Side-chain replacements in a minibinder for a pentapeptide repeat protein

The starting design is a 63-residue minibinder that lays its strands and loops across a pentapeptide repeat-containing protein from Bacteroidetes bacterium HGW-Bacteroidetes-6. Every structure and binding effect described here is predicted by computation, not measured.

The target sequence, possibly one domain of the protein: MTTDFFSTITEAQNEGGSVNLSDKKFEDGSLENYQITDSYFERVEFFKMNFSAVAFVAVYFIDCQFIDCTFTDDCSFYKTEFHNCRLEKCRFNSGEFNKCEFYSIDFLINTCEKWSLDWSFFYSSDLRRNIFFDGSLKGTIFSECKMFGFKTERMSIDKDYLPKFDQIDMSEDGNSTDYGSSEEILSLICKID

The starting design: MYIIVAKDPKDDPDGDGEIARVVVRVPKISEETIKKAVEKAKKEYPDVDEDDIEIKPFKEKDN

Predicted starting complex, target first:
């Protein structure tokens, strides 16, 4: 029996509106026009969930999974942290990860259209086989990441705030230490010129 | 394991938050390791305030 996410978060909210959830699984549900703020999610699994016009502000996801989920209608993540999470086969359409931090995550096989990663930090993460269309990477930093098949098209480029790449493994199997320079990676991923 | 994360205001033109960077990984937290990490962060990112240095738990992923 699928647990209803909206009911669960509203029951779990404290006086300040924050949510502290752990050890939950949500499938085939949705959430629309909602803001989750100053909240903590640990070992929560989201399968085939649909988020529309949802904002996550100062949220922590620890050991969470988002599998085959959709994020539409200006969903946003702001100053939100992901630790040891998996986001896989998700679709992100019109929205942002703004000033978010990603530590040791799998962000795999996702399709992102009109999605910004501006000012976000990806550290020690597996980012292979993602497709970005019409998005933005302004000031985004990738450090110690695997990025084979991380493809972009028609990205917004700001020369004053180019994305930075440090120790990026571009191999298909993710086991290479022959890193390209930040300039080489920028050219390959962001198709500058 | 832990990471020492510095946020550098120079990389955030709007000024409402600093962009995170990793300074060093440390296996244990002690006054000595924190002091060394702060000193290293200040050398690498001169504009970083000590209040902009954070210690976060860190767990490497299994390959």
């Amino acid at each position: 029996m699928t647990t209803d996410f909206f009911s669960t978060i509203t029951e779990a909210q404290n006086e300040g509106g924050s949510v502290n959830l752990s050890d939950k699984k949500f499938e085939d549900g949705s959430l629309e026009n909602y803001q989750i703020t100053d909240s903590y999610f640990e070992r929560v699994e989201f399968f085939k969930m649909n988020f529309s016009a949802v904002a996550f502000v100062a949220v922590y996801f620890i050991d969470c999974q988002f599998i085959d989920c959709t994020f539409t209608d200006d969903c946003s993540f702001y100053k939100t942290e992901f630790h040891n999470c998996r986001l896989e086969k998700c679709r992100f359409n019109s929205g942002e990860f703004n000033k978010c931090e990603f530590y040791s995550i799998d962000f795999l096989i996702n399709t992102c259209e009109k999605w910004s990663l501006d000012w976000s930090f990806f550290y020690s993460s597996d980012l292979r086989r993602n497709i970005f269309f019409d998005g933005s990477l302004k000031g985004t930093i990738f450090s110690e990441c695997k990025m084979f098949g991380f493809k972009t098209e028609r990205m917004s480029i700001d020369k004053d705030y180019l994305p930075k790449f440090d120790q990026i493994d571009m191999s298909e199997d993710g086991n290479s230490t022959d890193y390209g320079s930040s300039e080489e990676i920028l050219s390959l991923i962001c198709k500058i010129d | 394991m832990y990471i020492i994360v510095a946020k550098d205001p120079k990389d955030d033109p709007d000024g409402d938050g600093e962009i995170a960077r990793v300074v060093v990984r440390v296996p244990k937290i002690s006054e000595e390791t924190i002091k060394k990490a702060v000193e290293k962060a200040k050398k690498e990112y001169p504009d970083v305030d000590e209040d902009d240095i954070e210690i976060k738990p860190f767990k490497e992923k299994d390959n």

Binder I3, I19 and F58 rest on the target's aromatic Y103, W119 and Y123, respectively. Around them, binder K7, R25, K56 and K61 pair with target acids, while binder D16 pairs with target K99.

The first candidate replaces R with D at position 25 and is strongly disfavored by the calculation. On the binder's second strand, R25 hydrogen-bonds to target Y123 and forms a salt bridge with target E144. With aspartate, no reliable binding arrangement emerges. An acid near E144 may be repelled.

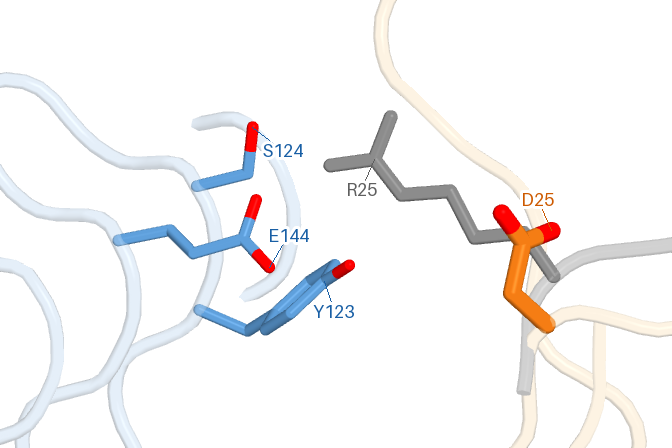
R to D at position 25, with the old side chain gray, the new one orange, and target Y123, S124 and E144 blue. Throughout, dashed lines are the polar contacts of just the one model drawn; the discussion ignores those that don't recur across predictions.

F to G at position 58 is predicted to impair binding. Glycine loses the ring's packing against target Y123 and S124, and neighboring binder K59 loses its backbone hydrogen bonds to target N84 and S104. The ring probably steadies this whole loop.

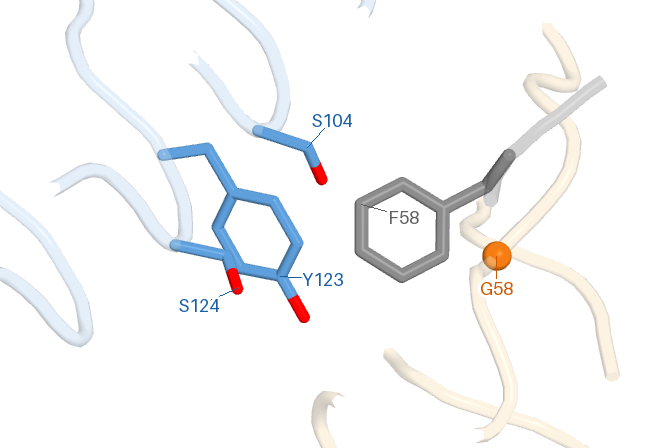
F to G at position 58, beside target S104, Y123 and S124.

The next candidate combines R to Y at position 25, K to N at 59, K to L at 61 and N to D at 63. The calculation strongly disfavors it. It removes positive charges, including the partners of target E144 and D106, but its placement is too uncertain to trace the damage to one replacement.

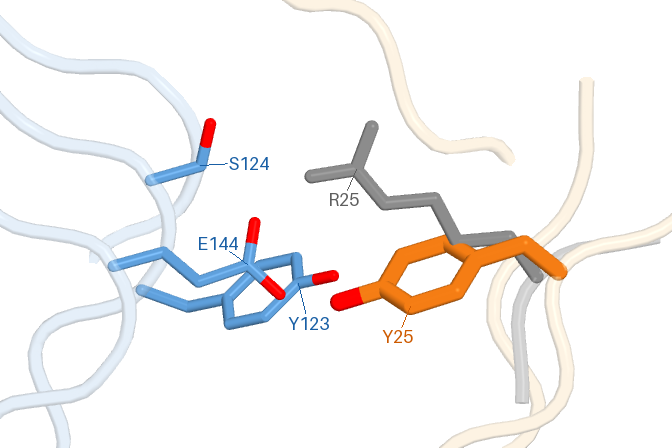
R to Y at position 25, overlaid on the earlier pose, near target Y123, S124 and E144.

D to T at position 16 with F to L at 58 is predicted to impair binding severely. The acid that pairs with target K99 and the ring that lies on target Y123 disappear together. Either loss could matter, and the model finds no dependable fit.

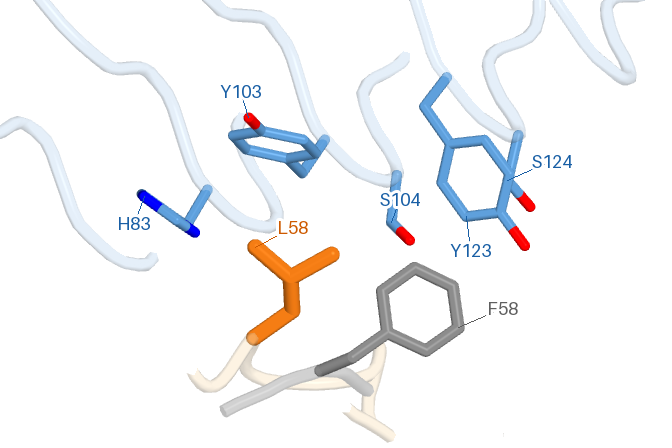
F to L at position 58, with target residues including Y103, Y123 and S124.

The calculation next considers G to Q at position 17, A to F at 20, R to I at 25 and F to D at 58, and strongly disfavors the set. Bulk arrives where there was little or no contact, while side chains that meet target Y123 are replaced. The new contacts cannot be read reliably.

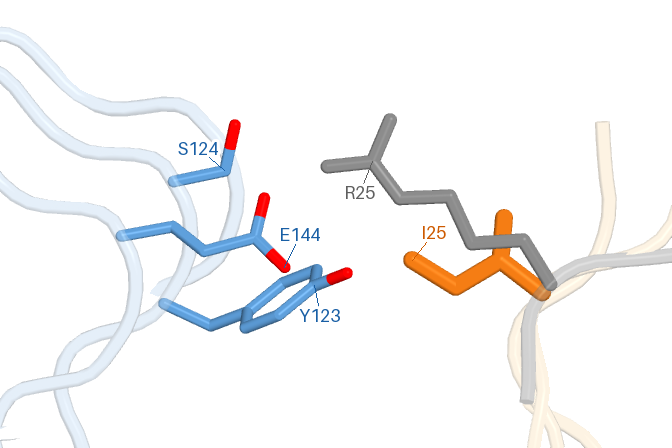
R to I at position 25, overlaid on the earlier pose, near target Y123, S124 and E144.

On its own, R to Y at position 25 is predicted to impair binding greatly. Tyrosine could in principle stack on target Y123, yet no convincing complex forms. Since a neutral ring and an acid both fare badly, positive charge may be what this position needs.

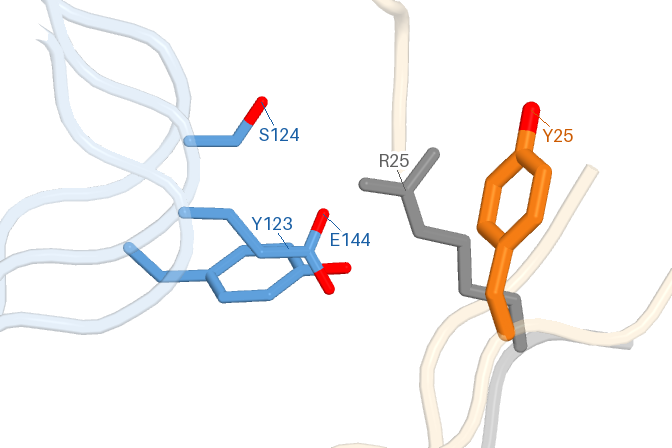
R to Y at position 25, beside target Y123, S124 and E144.

I to V at position 29 is favored by the calculation, and this candidate becomes the working design, the base for further replacements. Neither loop residue makes lasting contact with the target. Elsewhere, binder D14 gains a salt bridge to target K99, so the benefit may be indirect.

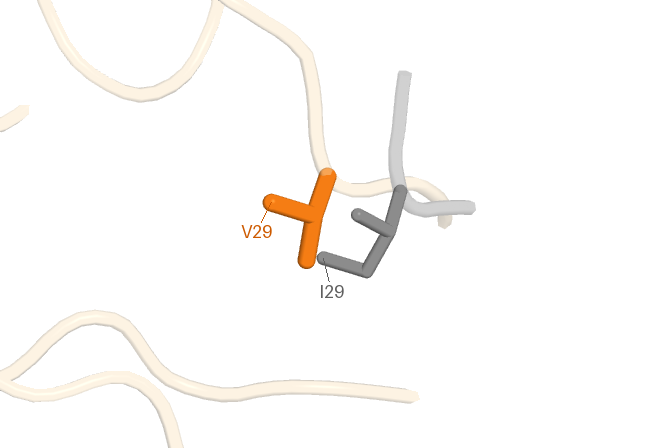
I to V at position 29, with no target residue near enough to draw.

Together, V to W at position 5, R to V at 25, F to L at 58 and K to Y at 61 are heavily disfavored by the calculation. The old residues engage target Y103, Y123, E144 and D106, among others. With so much altered and no trustworthy pose, the blame cannot be divided.

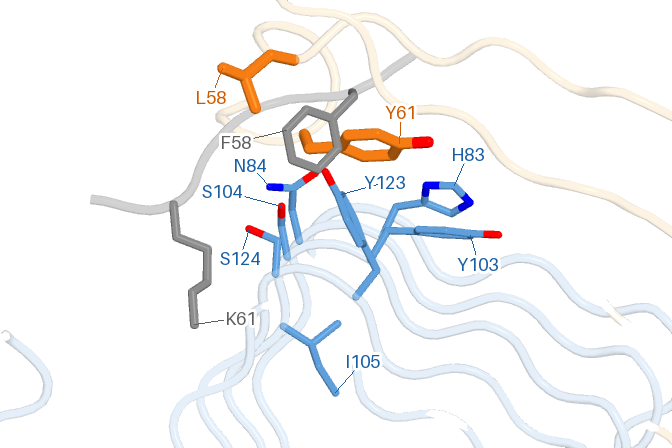
K to Y at position 61 and F to L at 58, overlaid on the earlier pose, near target S104, I105, Y123 and S124.

E to M at position 18 leaves predicted binding about the same and is not kept. This loop position gives up its salt bridge to target K79, and binder D14 loses its bridge to target K99. Such pairs may be worth little when water competes for the charges, which also cautions against crediting D14 for the earlier gain.

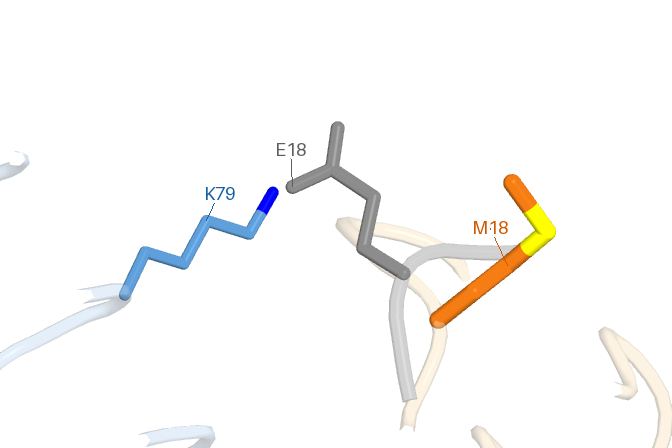
E to M at position 18, beside target K79.

D to K at position 62 is predicted to improve binding and enters the working design. Neither residue holds a contact with the target, so contacts do not explain the result. A more positive tail may simply suit this acid-rich protein.

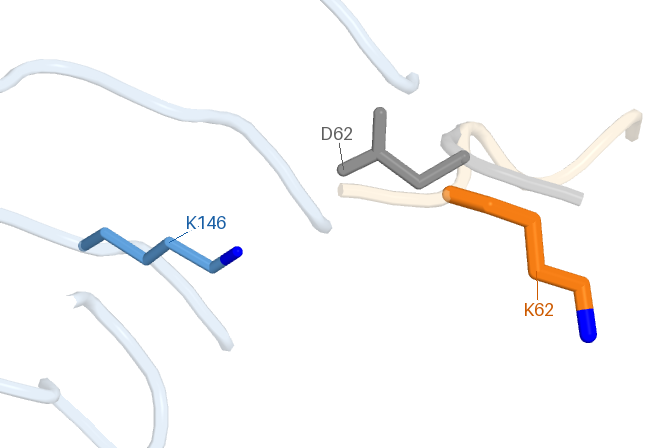
D to K at position 62, near target K146.

A candidate with A to I at position 6, A to V at 20, R to K at 25 and I to V at 53 is favored by the calculation, and all four are carried forward. Strand positions 6 and 53 stay off the target, while binder V20 lies against target E101 and F121 as alanine did. Binder K25 only grazes target Y123, without arginine's hydrogen bonds or salt bridge, and binder V5 and K7 lose contacts too. Those interactions are therefore dispensable here, although position 25 remains positive. Better internal packing might contribute, but no replacement is isolated.

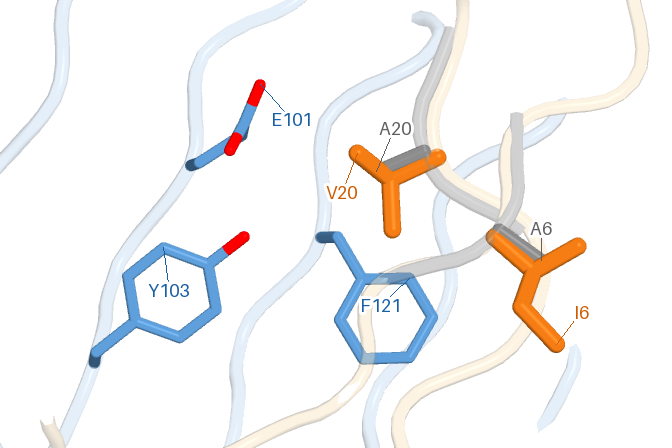
A to V at position 20 and A to I at 6, with target E101, Y103 and F121.

I to F at position 3 is predicted to impair binding sharply. Both side chains reach target Y103 and Y123 from the first strand. Farther away, binder V5 and K7 regain contacts, but binder R21 leaves target G139 and I141 for W119, and binder F58 loses target S104. The larger ring may disturb how the sheet sits.

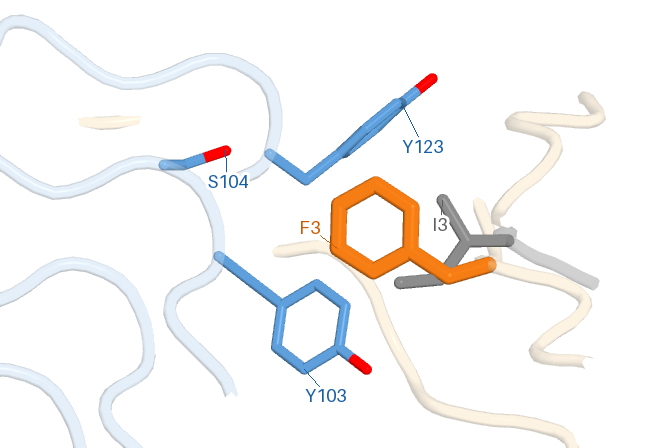
I to F at position 3, beside target Y103, S104 and Y123.

E to G at position 18 with I to A at 19 is predicted to improve binding, and both join the working design. Position 18 has no lasting contact before or after, and alanine keeps target W119 while releasing target K99. Binder D11 now reaches W119, and binder D14 hydrogen-bonds to target Y78, although binder D16 loses its bridge to K99. Smaller residues plausibly let this loop settle more snugly.

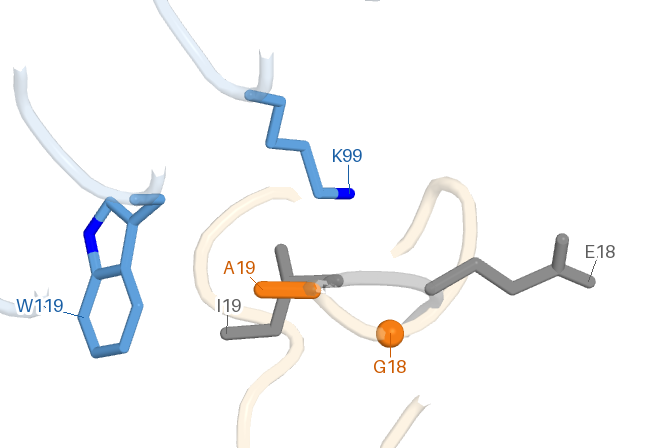
I to A at position 19 and E to G at 18, near target K99 and W119.

Combining D to Q at position 16, G to N at 17, K to F at 25 and K to E at 59 is strongly disfavored by the calculation. Binder D16 by now bonds to target Y78 and K79, which glutamine merely brushes. Binder E59 loses lysine's salt bridge to target D63 and its backbone hydrogen bonds. Contacts at 17 and 25 change little, but 25 loses its charge, so several causes are possible.

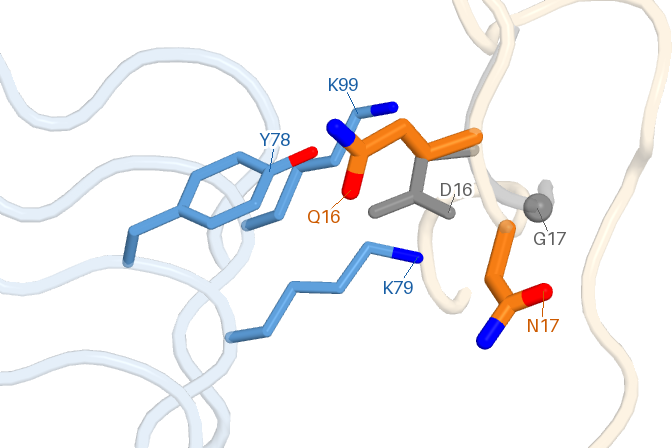
D to Q at position 16 and G to N at 17, with target Y78, K79 and K99.

A to L at position 19 is predicted to impair binding. Leucine touches target K99 as well as W119, yet binder D11, D12 and D14 lose contacts with target W119, K99 and Y78, respectively. A bigger side chain seems to gain its own contact at its neighbors' expense.

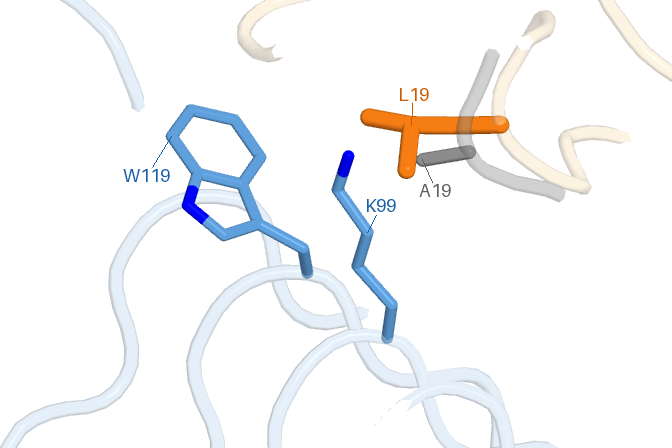
A to L at position 19, beside target K99 and W119.

Another candidate carries D to Y at position 11, D to T at 14, V to L at 20 and K to S at 56, and the calculation disfavors it by a wide margin. The binder shifts, with position 20 moving from target E101 and F121 to I141. Binder Y11 only skims target W119, binder T14 hydrogen-bonds to target K99 without a charge pair, and binder S56 cannot bridge target E81 and E101. The new contacts apparently fail to repay these losses.

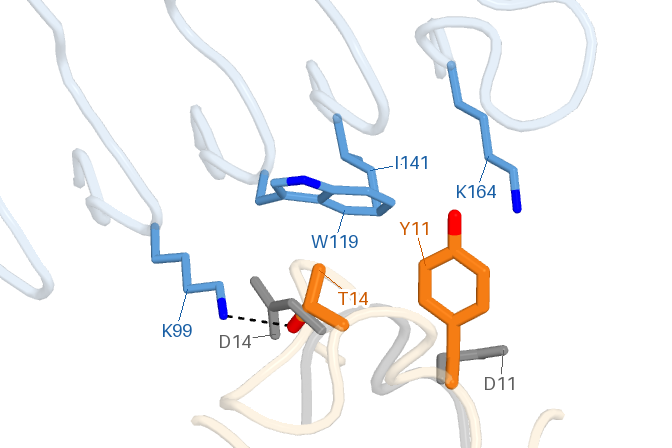
D to T at position 14 and D to Y at 11, with the old binder overlaid on the new pose, near target K99, W119, I141 and K164.

K to S at position 61 makes little difference to predicted binding and is not adopted. Lysine hydrogen-bonds to the backbone of target I105 and pairs with target D106, whereas serine hardly reaches the surface. The contacts do not explain this tolerance, though a flexible tail may gain little from being pinned down.

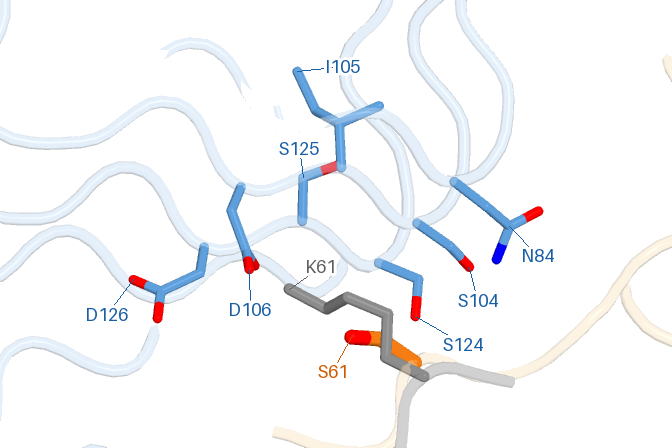
K to S at position 61, with target residues including S104, I105 and D106.

A to I at position 19 with V to A at 23 is disfavored by the calculation. On the second strand, alanine still meets target F121 and Y123. Isoleucine adds contact with target K99, while binder D11, D12 and D14 lose the same contacts as with leucine. That points to bulk at 19, without excluding a cost at 23.

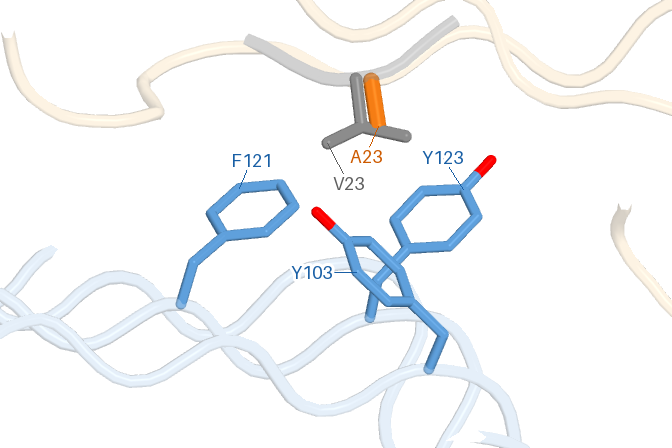
V to A at position 23, beside target Y103, F121 and Y123.

The best design overall is the working design completed by G18 and A19, which also carries I6, V20, K25, V29, V53 and K62. It is predicted to bind far better than the start, and its interface is modelled with confidence.

Its sequence: MYIIVIKDPKDDPDGDGGAVRVVVKVPKVSEETIKKAVEKAKKEYPDVDEDDVEIKPFKEKKN

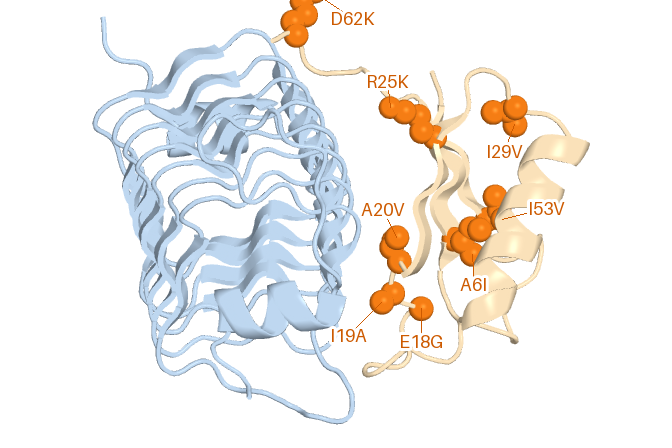
The whole final complex, with the target pale blue, the binder pale orange, and side chains that differ from the start as orange spheres.

The predictions favor a binder that covers target Y103, F121 and Y123 with the modest aliphatic side chains I3, V20 and V23 and an aromatic ring at 58, while its R21 lies against target W119 and I141. They favor an acidic loop, with binder D12, D14 and D16 facing target K99, Y78 and K79, and a small residue at 19 against W119. Opposite target E81, E101 and D63, they favor designs that keep lysines at 56 and 59, although these, like the loop acids at 14 and 16, are changed only in combinations. Positive charge also appears preferred at binder positions 25 and 62, while 61 tolerates serine. The things to avoid, by these predictions, are phenylalanine at 3, bulk at 19, an acid or neutral ring at 25, and loss of the ring at 58.